The surface covered by the binder, an antibody Fv, lay on the bacterial protein TrpR YerC/YecD, where helices and adjoining loops displayed leucines among arginines and acidic residues. All structures and changes in binding described here were computed, and none was tested by experiment.

Target: MFEPKIRNEQTDLLMEAMQKLQSAEDAYRFFEDICTIAEVKSMAQRIEVARLLRAGVTYQEIAKETGASSATISRVNRALLYGADGYRRVLDALESTEE

Starting design: VH: QVQLVQSGAEVKKPGASVKVSCKGSGYDFSRGVIHWVRQAPGQRLEWIGEIETSDGKTKYNQKFKGRVTLTVDISASTAYMELSSLRSEDTAVYYCARGFPQDPRILEIWGQGTLVTVSS VL: DVVMTQSPLSLPVTPGEPASISCRSSQSLLSRDGIIRLNWYLQKPGQSPQLLIYGASNRASGVPDRFSGSGSGTDFTLKISRVEAEDVGVYYCMQSLKSPYTFGQGTKVEIK

Folding the sequences together gives this model.
């Protein structure tokens, strides 16, 4: 049903590797090896922006709290509203785990 | 523009089943969550369950577990709620509702409702 | 299940006057992500419910600013600063923190 726009042989391998991560330690180890510190920080910033947008926090406050640019906040908001459901599916799963 | 249009009223006898349809238009039906909520005459709203339209995963109110089945037909842009072993207490208006794209726990767009009457 | 309790259940009002509706939950509605999982709906006579407020205090698109929501934890309030004739109907609070999602009994607002 879902047709990824970014799919190719290399991204298929990456997604298979992601499915082997079974713990927070596994995830930290893998991301420390494949990402720069800046790349991890950028991804962490984007998911925090998504979380705050869902909580109804204003763009001004999100920028203040996360350091994200207005362009980044706008891009994350477009992904939430019109994207592939990646943010909201993950964030809902995290919320459901706590309940 | 974004709409949910439900099937017409139904009259059923106790013990029968009913299947209510909910057709979405004006948005990408393969994305999001459809909720089902009912309201018996003079009573509060009661959540029945939800279905993720992309993969058919469901959550049900335990009160209805075993009697309710939620399904989707993506090619028809339609969600379905089937309720079996009907009783007079199941007489209600049944609504479908779509959650926010970004946060589907917030029910934004509602269908017009489908009256299901269960009488002998 | 999380029990939602509204008061009053009936609220006759004079047009132009304020109205206030209380909703209490049997447990905190604050999610891990800082979202308050409390929504308010209005069901006008003969209509489907419509979303007014989400996250306890955020107005939905197209909802007039005379409607405001507040509260945290277990106690929530919907206020109408000046009631208009079009505001009549039954107001419901809803929690969506824990399945099954549950609604209050409703508060019928009517013109006296």
């Amino acid at each position: 049903m879902f047709e990824p726009k970014i799919r190719n042989e290399q991204t298929d391998l990456l997604m298979e590797a992601m499915q082997k991560l079974q713990s927070a330690e596994d995830a930290y180890r893998f991301f420390e090896d494949i990402c720069t510190i800046a790349e991890v920080k950028s991804m962490a910033q984007r998911i925090e922006v998504a979380r705050l947008l869902r909580a109804g926090v204003t763009y001004q406050e999100i920028a203040k709290e996360t350091g994200a640019s207005s362009a980044t906040i706008s891009r994350v908001n477009r992904a939430l509203l019109y994207g592939a459901d990646g943010y909201r599916r993950v964030l809902d799963a995290l919320e459901s785990t706590e309940e | 523009q974004v709409q949910l249009v439900q099937s017409g009223a139904e009259v059923k006898k106790p013990g029968a089943s009913v299947k209510v349809s909910c057709k979405g238009s004006g948005y990408d039906f393969s994305r999001g969550v459809i909720h089902w909520v009912r309201q018996a005459p003079g009573q509060r709203l009661e959540w029945i369950g939800e279905i993720e339209t992309s993969d058919g995963k469901t959550k049900y109110n335990q009160k209805f577990k075993g009697r309710v089945t939620l399904t989707v037909d993506i090619s028809a842009s339609t969600a379905y709620m089937e309720l079996s072993s009907l009783r007079s207490e199941d007489t209600a208006v049944y609504y479908c509702a779509r959650g926010f794209p970004q946060d589907p726990r917030i029910l934004e767009i509602w269908g017009q409702g489908t009256l299901v009457t269960v009488s002998s | 299940d999380v029990v939602m309790t509204q008061s009053p259940l009936s609220l006759p009002v004079t047009p132009g006057e304020p109205a206030s509706i209380s909703c209490r939950s049997s447990q905190s509605l604050l999610s891990r992500d800082g979202i308050i999982r409390l929504n308010w709906y209005l069901q006008k006579p003969g209509q489907s419910p419509q979303l007014l407020i989400y996250g306890a205090s955020n107005r939905a698109s197209g909802v007039p600013d005379r409607f405001s929501g507040s509260g945290s934890g277990t106690d929530f309030t919907l206020k109408i600063s000046r009631v208009e004739a079009e505001d009549v109907g039954v107001y419901y609070c809803m929690q969506s923190l824990k399945s099954p999602y549950t609604f209050g009994q409703g508060t019928k607002v009517e013109i006296k």

Residues were numbered sequentially along each chain, rather than by an antibody scheme. Binder residues carry the label VH or VL.

The first step, VH P101M, replaced a CDR-H3 proline that rested against target Leu81. Predicted affinity was about that of the starting design, which remained the working design. Methionine only grazed target Leu80, Leu81, Asp85 and Arg88, so its longer side chain apparently added little useful packing.

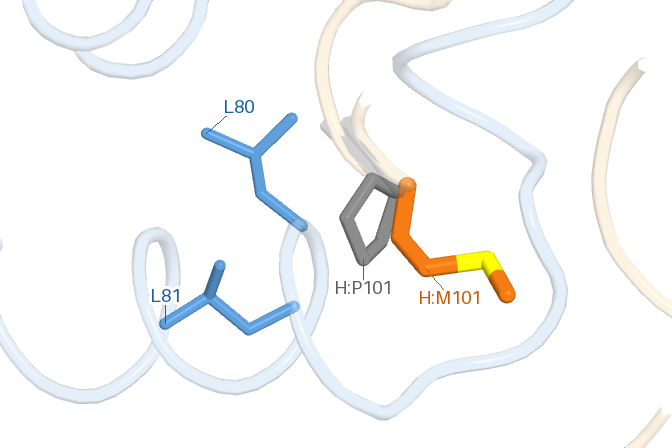
VH P101M beside target Leu80 and Leu81, with the old side chain gray, the new one orange and target residues blue. The close-ups each come from a single predicted structure, whose polar contacts are dashed; the text counts only contacts that most of the models share.

VL R37K changed a CDR-L1 arginine that formed a salt bridge with target Glu95 while lying near the like-charged target Arg54. Applied to the working design, it was predicted to disfavor binding strongly and was dropped. The variant could not be placed reliably on the target, leaving no contacts to explain the loss.

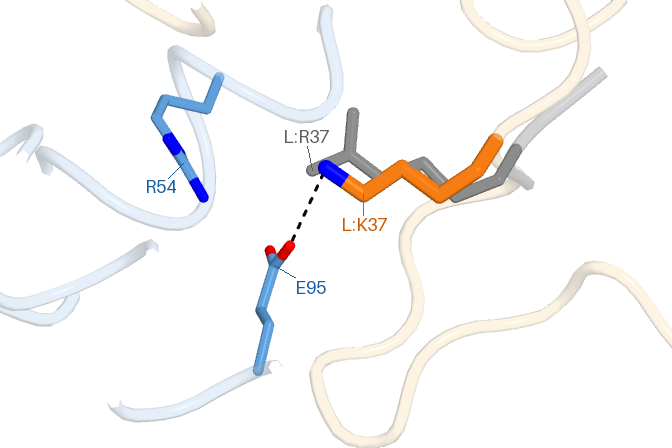
VL R37K with target Arg54 and Glu95.

In CDR-H2, VH K59R replaced a lysine hydrogen-bonded to target Ser96. Following this mutation, the modeled complex was about equally stable, and lysine stayed. Arginine paired with target Glu99 instead, probably trading one polar contact for another of similar worth.

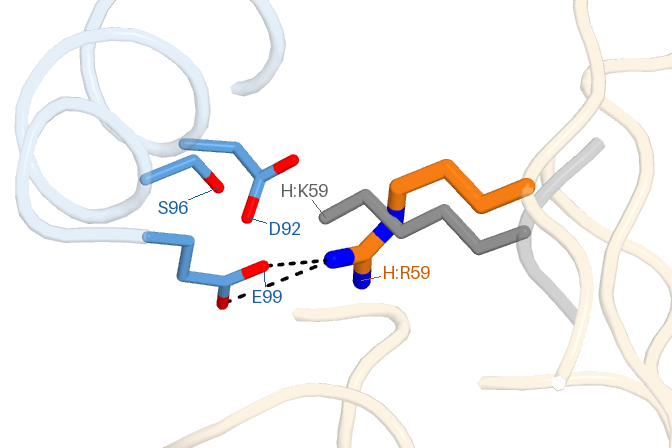
VH K59R with target Asp92, Ser96 and Glu99.

VL D33T altered a CDR-L1 aspartate that lay against target Arg51 and made a backbone hydrogen bond to it, with target Glu95 nearby. In this variant the binder's predicted hold was stronger, and it became the working design. Threonine preserved those contacts with Arg51 and added packing and a hydrogen bond with Glu95. A small, neutral hydroxyl side chain likely turned repulsion between two acids into a favorable contact.

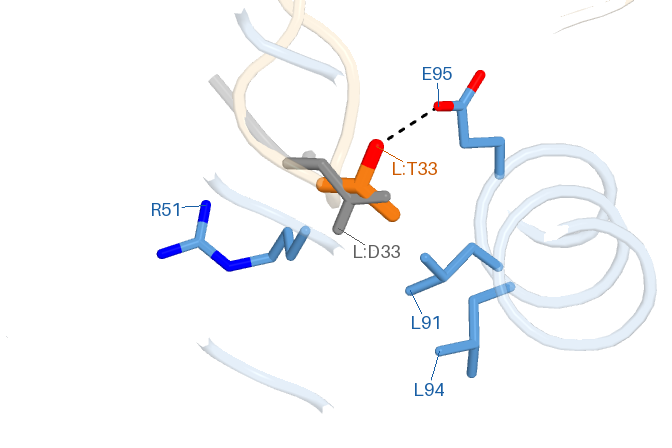
VL D33T among target Arg51, Leu91, Leu94 and Glu95.

VH F100R+Q102K changed two CDR-H3 residues: a phenylalanine without lasting target contact and a glutamine lying against target Leu80 and Leu81. The prediction flagged a possible affinity gain, and both mutations were carried forward. VH Lys102 kept the leucine contacts and hydrogen-bonded to target Asn77, while VH Arg100 found no regular partner. Lysine's hydrocarbon stem and charged tip plausibly suited this mixed patch, but neither mutation was tested alone.

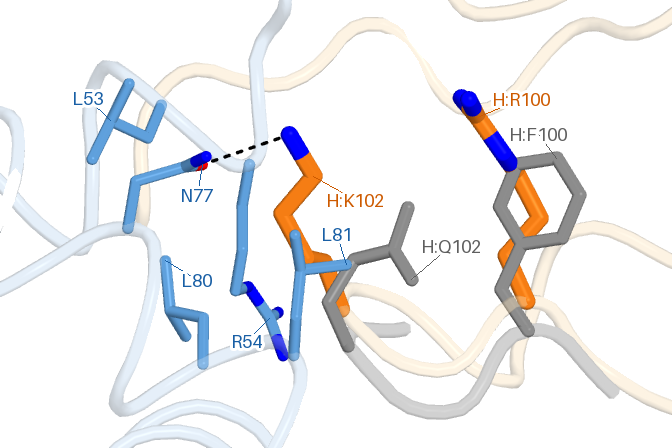
VH F100R+Q102K with target Leu53, Arg54, Asn77, Leu80 and Leu81.

VH S54Y+D103E replaced a CDR-H2 serine hydrogen-bonded to target Arg89 and a CDR-H3 aspartate that both packed and formed a salt bridge with target Arg54. Given this pair, binding was expected to be greatly diminished, and it was discarded. Tyrosine lay against target Phe2 and Arg89 without the hydrogen bond, and glutamate kept the salt bridge without the packing. Either increase in size could have spoiled the fit.

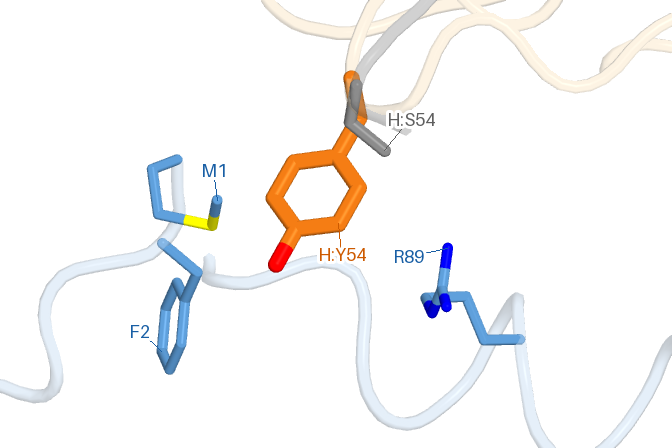
VH S54Y with target Met1, Phe2 and Arg89.

The next step returned to VL R37K, with the arginine still paired with target Glu95 and close to target Arg54. Predicted affinity improved over the working design, and the mutation was kept. Lysine retained the salt bridge and packed against Glu95, though still near Arg54. Meanwhile VH Lys102 gained packing with target Arg54, VH Asp103 came near target Glu95, and VH Arg105 lost its bridge to that glutamate. The reversal suggested that the mutations adopted in between, perhaps the nearby VL D33T, had changed what fitted here.

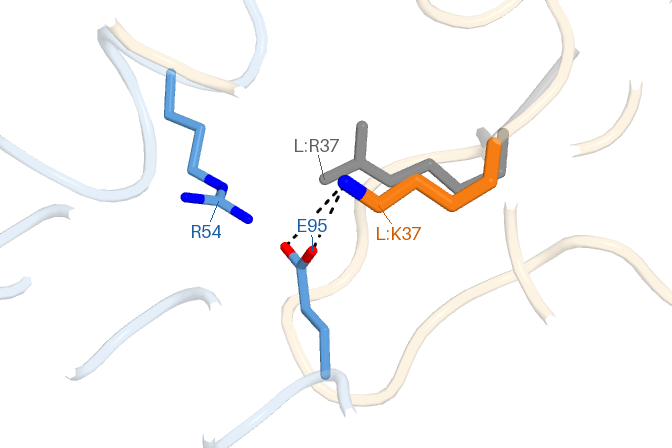
VL R37K beside target Arg54 and Glu95.

VL K37Y+K98Q exchanged that lysine, with its bridge to target Glu95, and a CDR-L3 lysine that brushed target Thr97. The pair was predicted to disfavor binding and was set aside. Tyrosine hydrogen-bonded to target Arg54 and Glu95 and packed against the latter, while glutamine made no persistent contact. Losing the charge pair may have outweighed the new bonds, although several neighboring contacts also shifted.

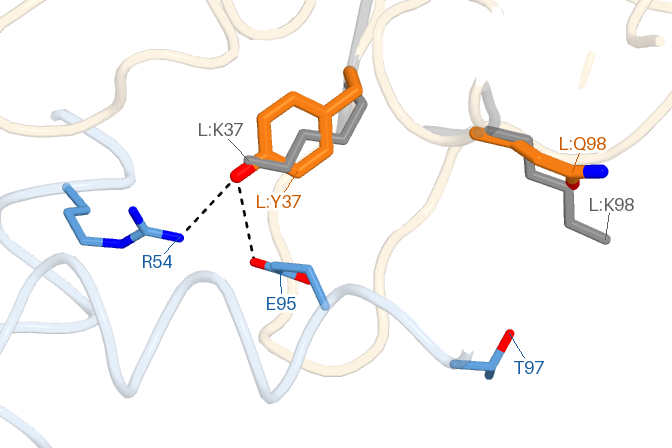
VL K37Y+K98Q with target Arg54, Glu95 and Thr97.

VH P101E replaced the proline, by then in light contact with target Leu80, Leu81 and Arg88. Following this change, the modeled complex was less stable, so proline remained. Glutamate packed against Leu81 without forming a salt bridge, probably an unfavorable setting for a charge.

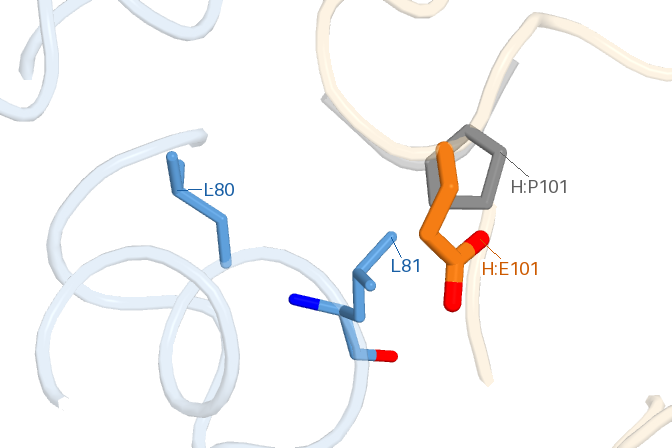
VH P101E beside target Leu80 and Leu81.

VH P101M+R105V changed the same loosely engaged proline and a CDR-H3 arginine that skimmed target Asp92, Glu95 and Ser96. The variant's predicted hold was stronger, and both mutations entered the working design. Methionine made the same glancing contacts as proline, valine had no consistent partner, and VH Lys102 lost its packing with target Arg54. The contacts did not explain the gain. The earlier neutrality of VH P101M hinted at a role for valine, but that test used a different background.

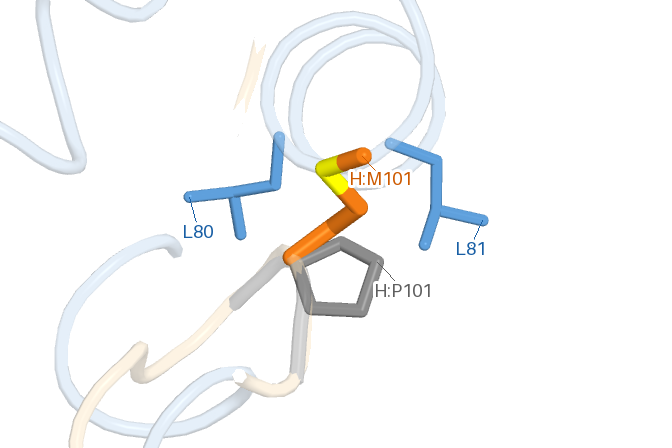
VH P101M with target Leu80 and Leu81.

VH R31K + VL Y54H involved both chains. The CDR-H1 arginine hydrogen-bonded to the backbone of target Leu80, Leu81 and Gly83, packed against Tyr82 and Asp85, and formed a salt bridge with Asp85; the framework tyrosine grazed target Arg54 and Gly56. The prediction flagged a possible large loss of affinity, and the pair was rejected. Lysine kept only the Gly83 bond and histidine made no lasting contact, though VH Ser54 regained its bond to target Arg89. A single amino group probably could not replace arginine's broad array of hydrogen-bond donors.

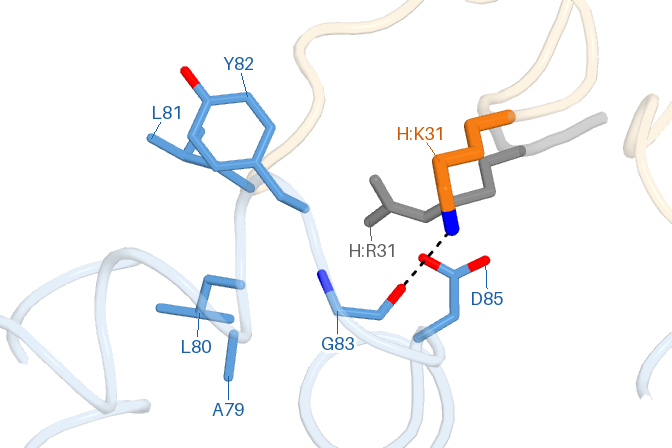
VH R31K with target Leu80, Leu81, Tyr82, Gly83 and Asp85.

VH R31Q changed only that arginine, with its backbone bonds and its bridge to target Asp85. Given glutamine, binding was expected to be much diminished, and arginine was retained. Glutamine merely brushed target Gly83, suggesting that a shorter, neutral amide lacked the necessary reach and charge.

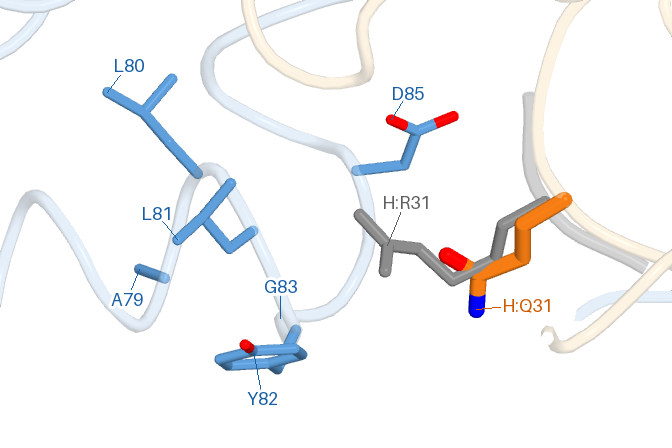
VH R31Q beside target Ala79 through Gly83 and Asp85.

VH D103Y + VL K37Y replaced the salt-bridge partners of target Arg54 and Glu95, respectively. Predicted affinity fell far below that of the working design, which stood unchanged. No dependable binding arrangement emerged, so the removal of both charge pairs was only a plausible cause.

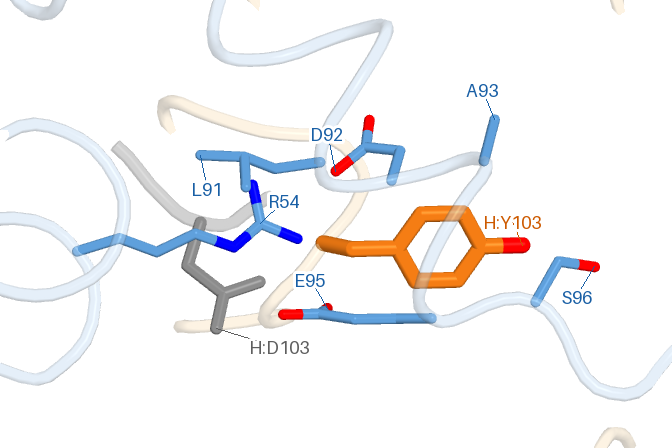
VH D103Y laid onto the earlier design's pose, with target Arg54, Asp92 and Glu95.

VH R31Y+S54M altered the arginine bound to the target backbone and Asp85, along with a serine lightly touching target Met1 and Arg89. Applied to the working design, the pair was computed to disfavor binding strongly and was not kept. Tyrosine only packed against Asp85, and methionine found no stable partner. As with lysine and glutamine, the loss of arginine's polar network seemed the likely cost.

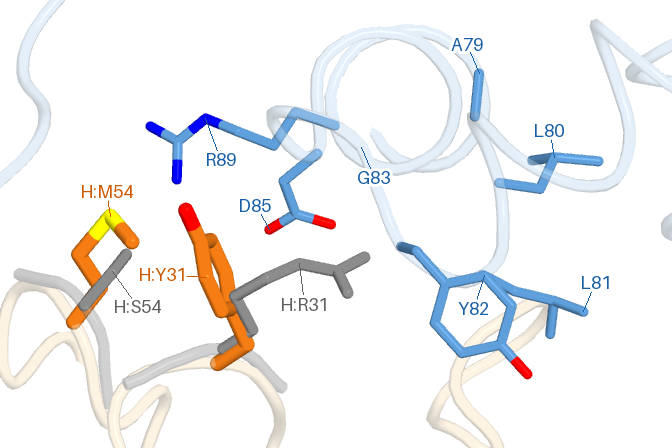
VH R31Y+S54M with target Ala79 through Gly83, Asp85 and Arg89.

VH E52V removed a CDR-H2 glutamate that bridged target Arg88 and Arg89 while lying near target Asp85 and Asp92. The modeled complex was far less stable, and glutamate stayed. The variant had no trustworthy placement on the target. Since valine cannot form salt bridges, the result suggested that these were worth more than relief from the neighboring acids.

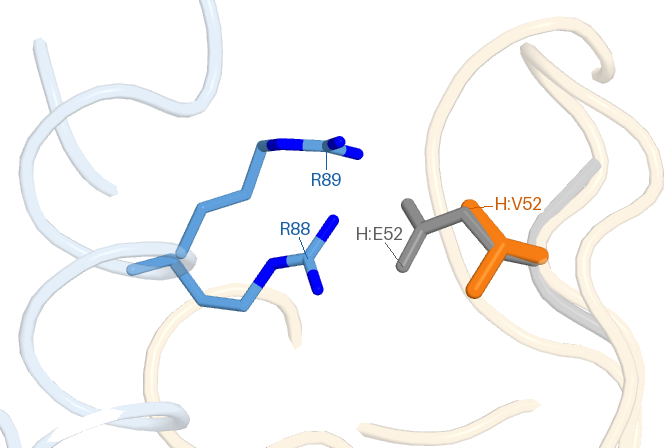
VH E52V laid onto the earlier design's pose, with target Arg88 and Arg89.

VH D103E + VL I35Q changed the aspartate paired with target Arg54 and a CDR-L1 isoleucine resting on target Arg54 and Ala55. The variant's predicted hold was far weaker, and it was discarded. Glutamate packed against Arg54 without the salt bridge. Glutamine kept the Ala55 contact and bonded to the backbone of target Arg51 but left Arg54, and VH Arg31 lost its bond to target Leu80. A poorer fit around Arg54 was a likely cause, though the two mutations' effects could not be separated.

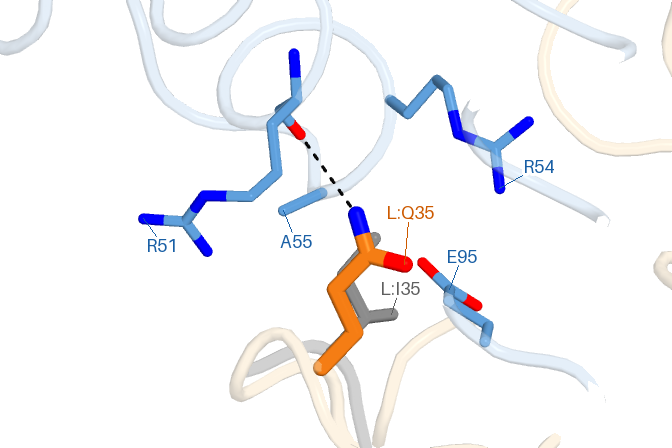
VL I35Q with target Arg51, Arg54, Ala55 and Glu95.

The best design carried VH F100R+P101M+Q102K+R105V and VL D33T+R37K. It was predicted to bind far better than the start, through a confidently modeled interface.

Final design: VH: QVQLVQSGAEVKKPGASVKVSCKGSGYDFSRGVIHWVRQAPGQRLEWIGEIETSDGKTKYNQKFKGRVTLTVDISASTAYMELSSLRSEDTAVYYCARGRMKDPVILEIWGQGTLVTVSS VL: DVVMTQSPLSLPVTPGEPASISCRSSQSLLSRTGIIKLNWYLQKPGQSPQLLIYGASNRASGVPDRFSGSGSGTDFTLKISRVEAEDVGVYYCMQSLKSPYTFGQGTKVEIK

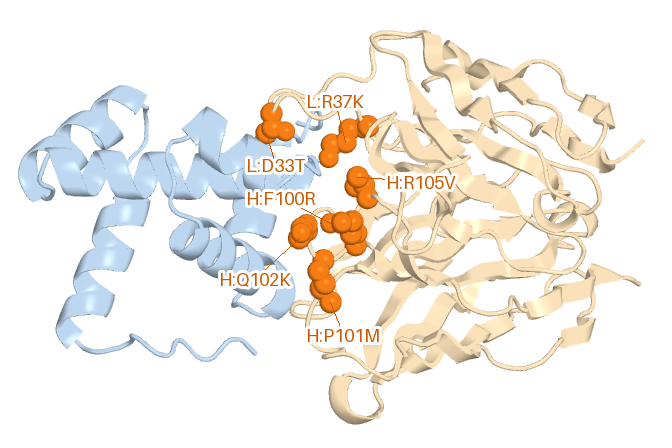
The final complex, with the target pale blue, the binder pale orange and side chains differing from the start as orange spheres.

The predictions favored a binder anchored by well-matched charges: arginine at VH 31 for the target backbone and Asp85, glutamate at VH 52 for target Arg88 and Arg89, and, judging from paired mutations, aspartate at VH 103 for target Arg54. Target Glu95 was best served by neutral threonine at VL 33 and, in the improved background, lysine at VL 37. Lysine at VH 102 covered target Leu80 and Leu81, while nonpolar isoleucine at VL 35 covered target Arg54 and Ala55. The predictions argued against acids at VL 33 or VH 101, and against replacing the charged anchors, even with side chains of the same charge.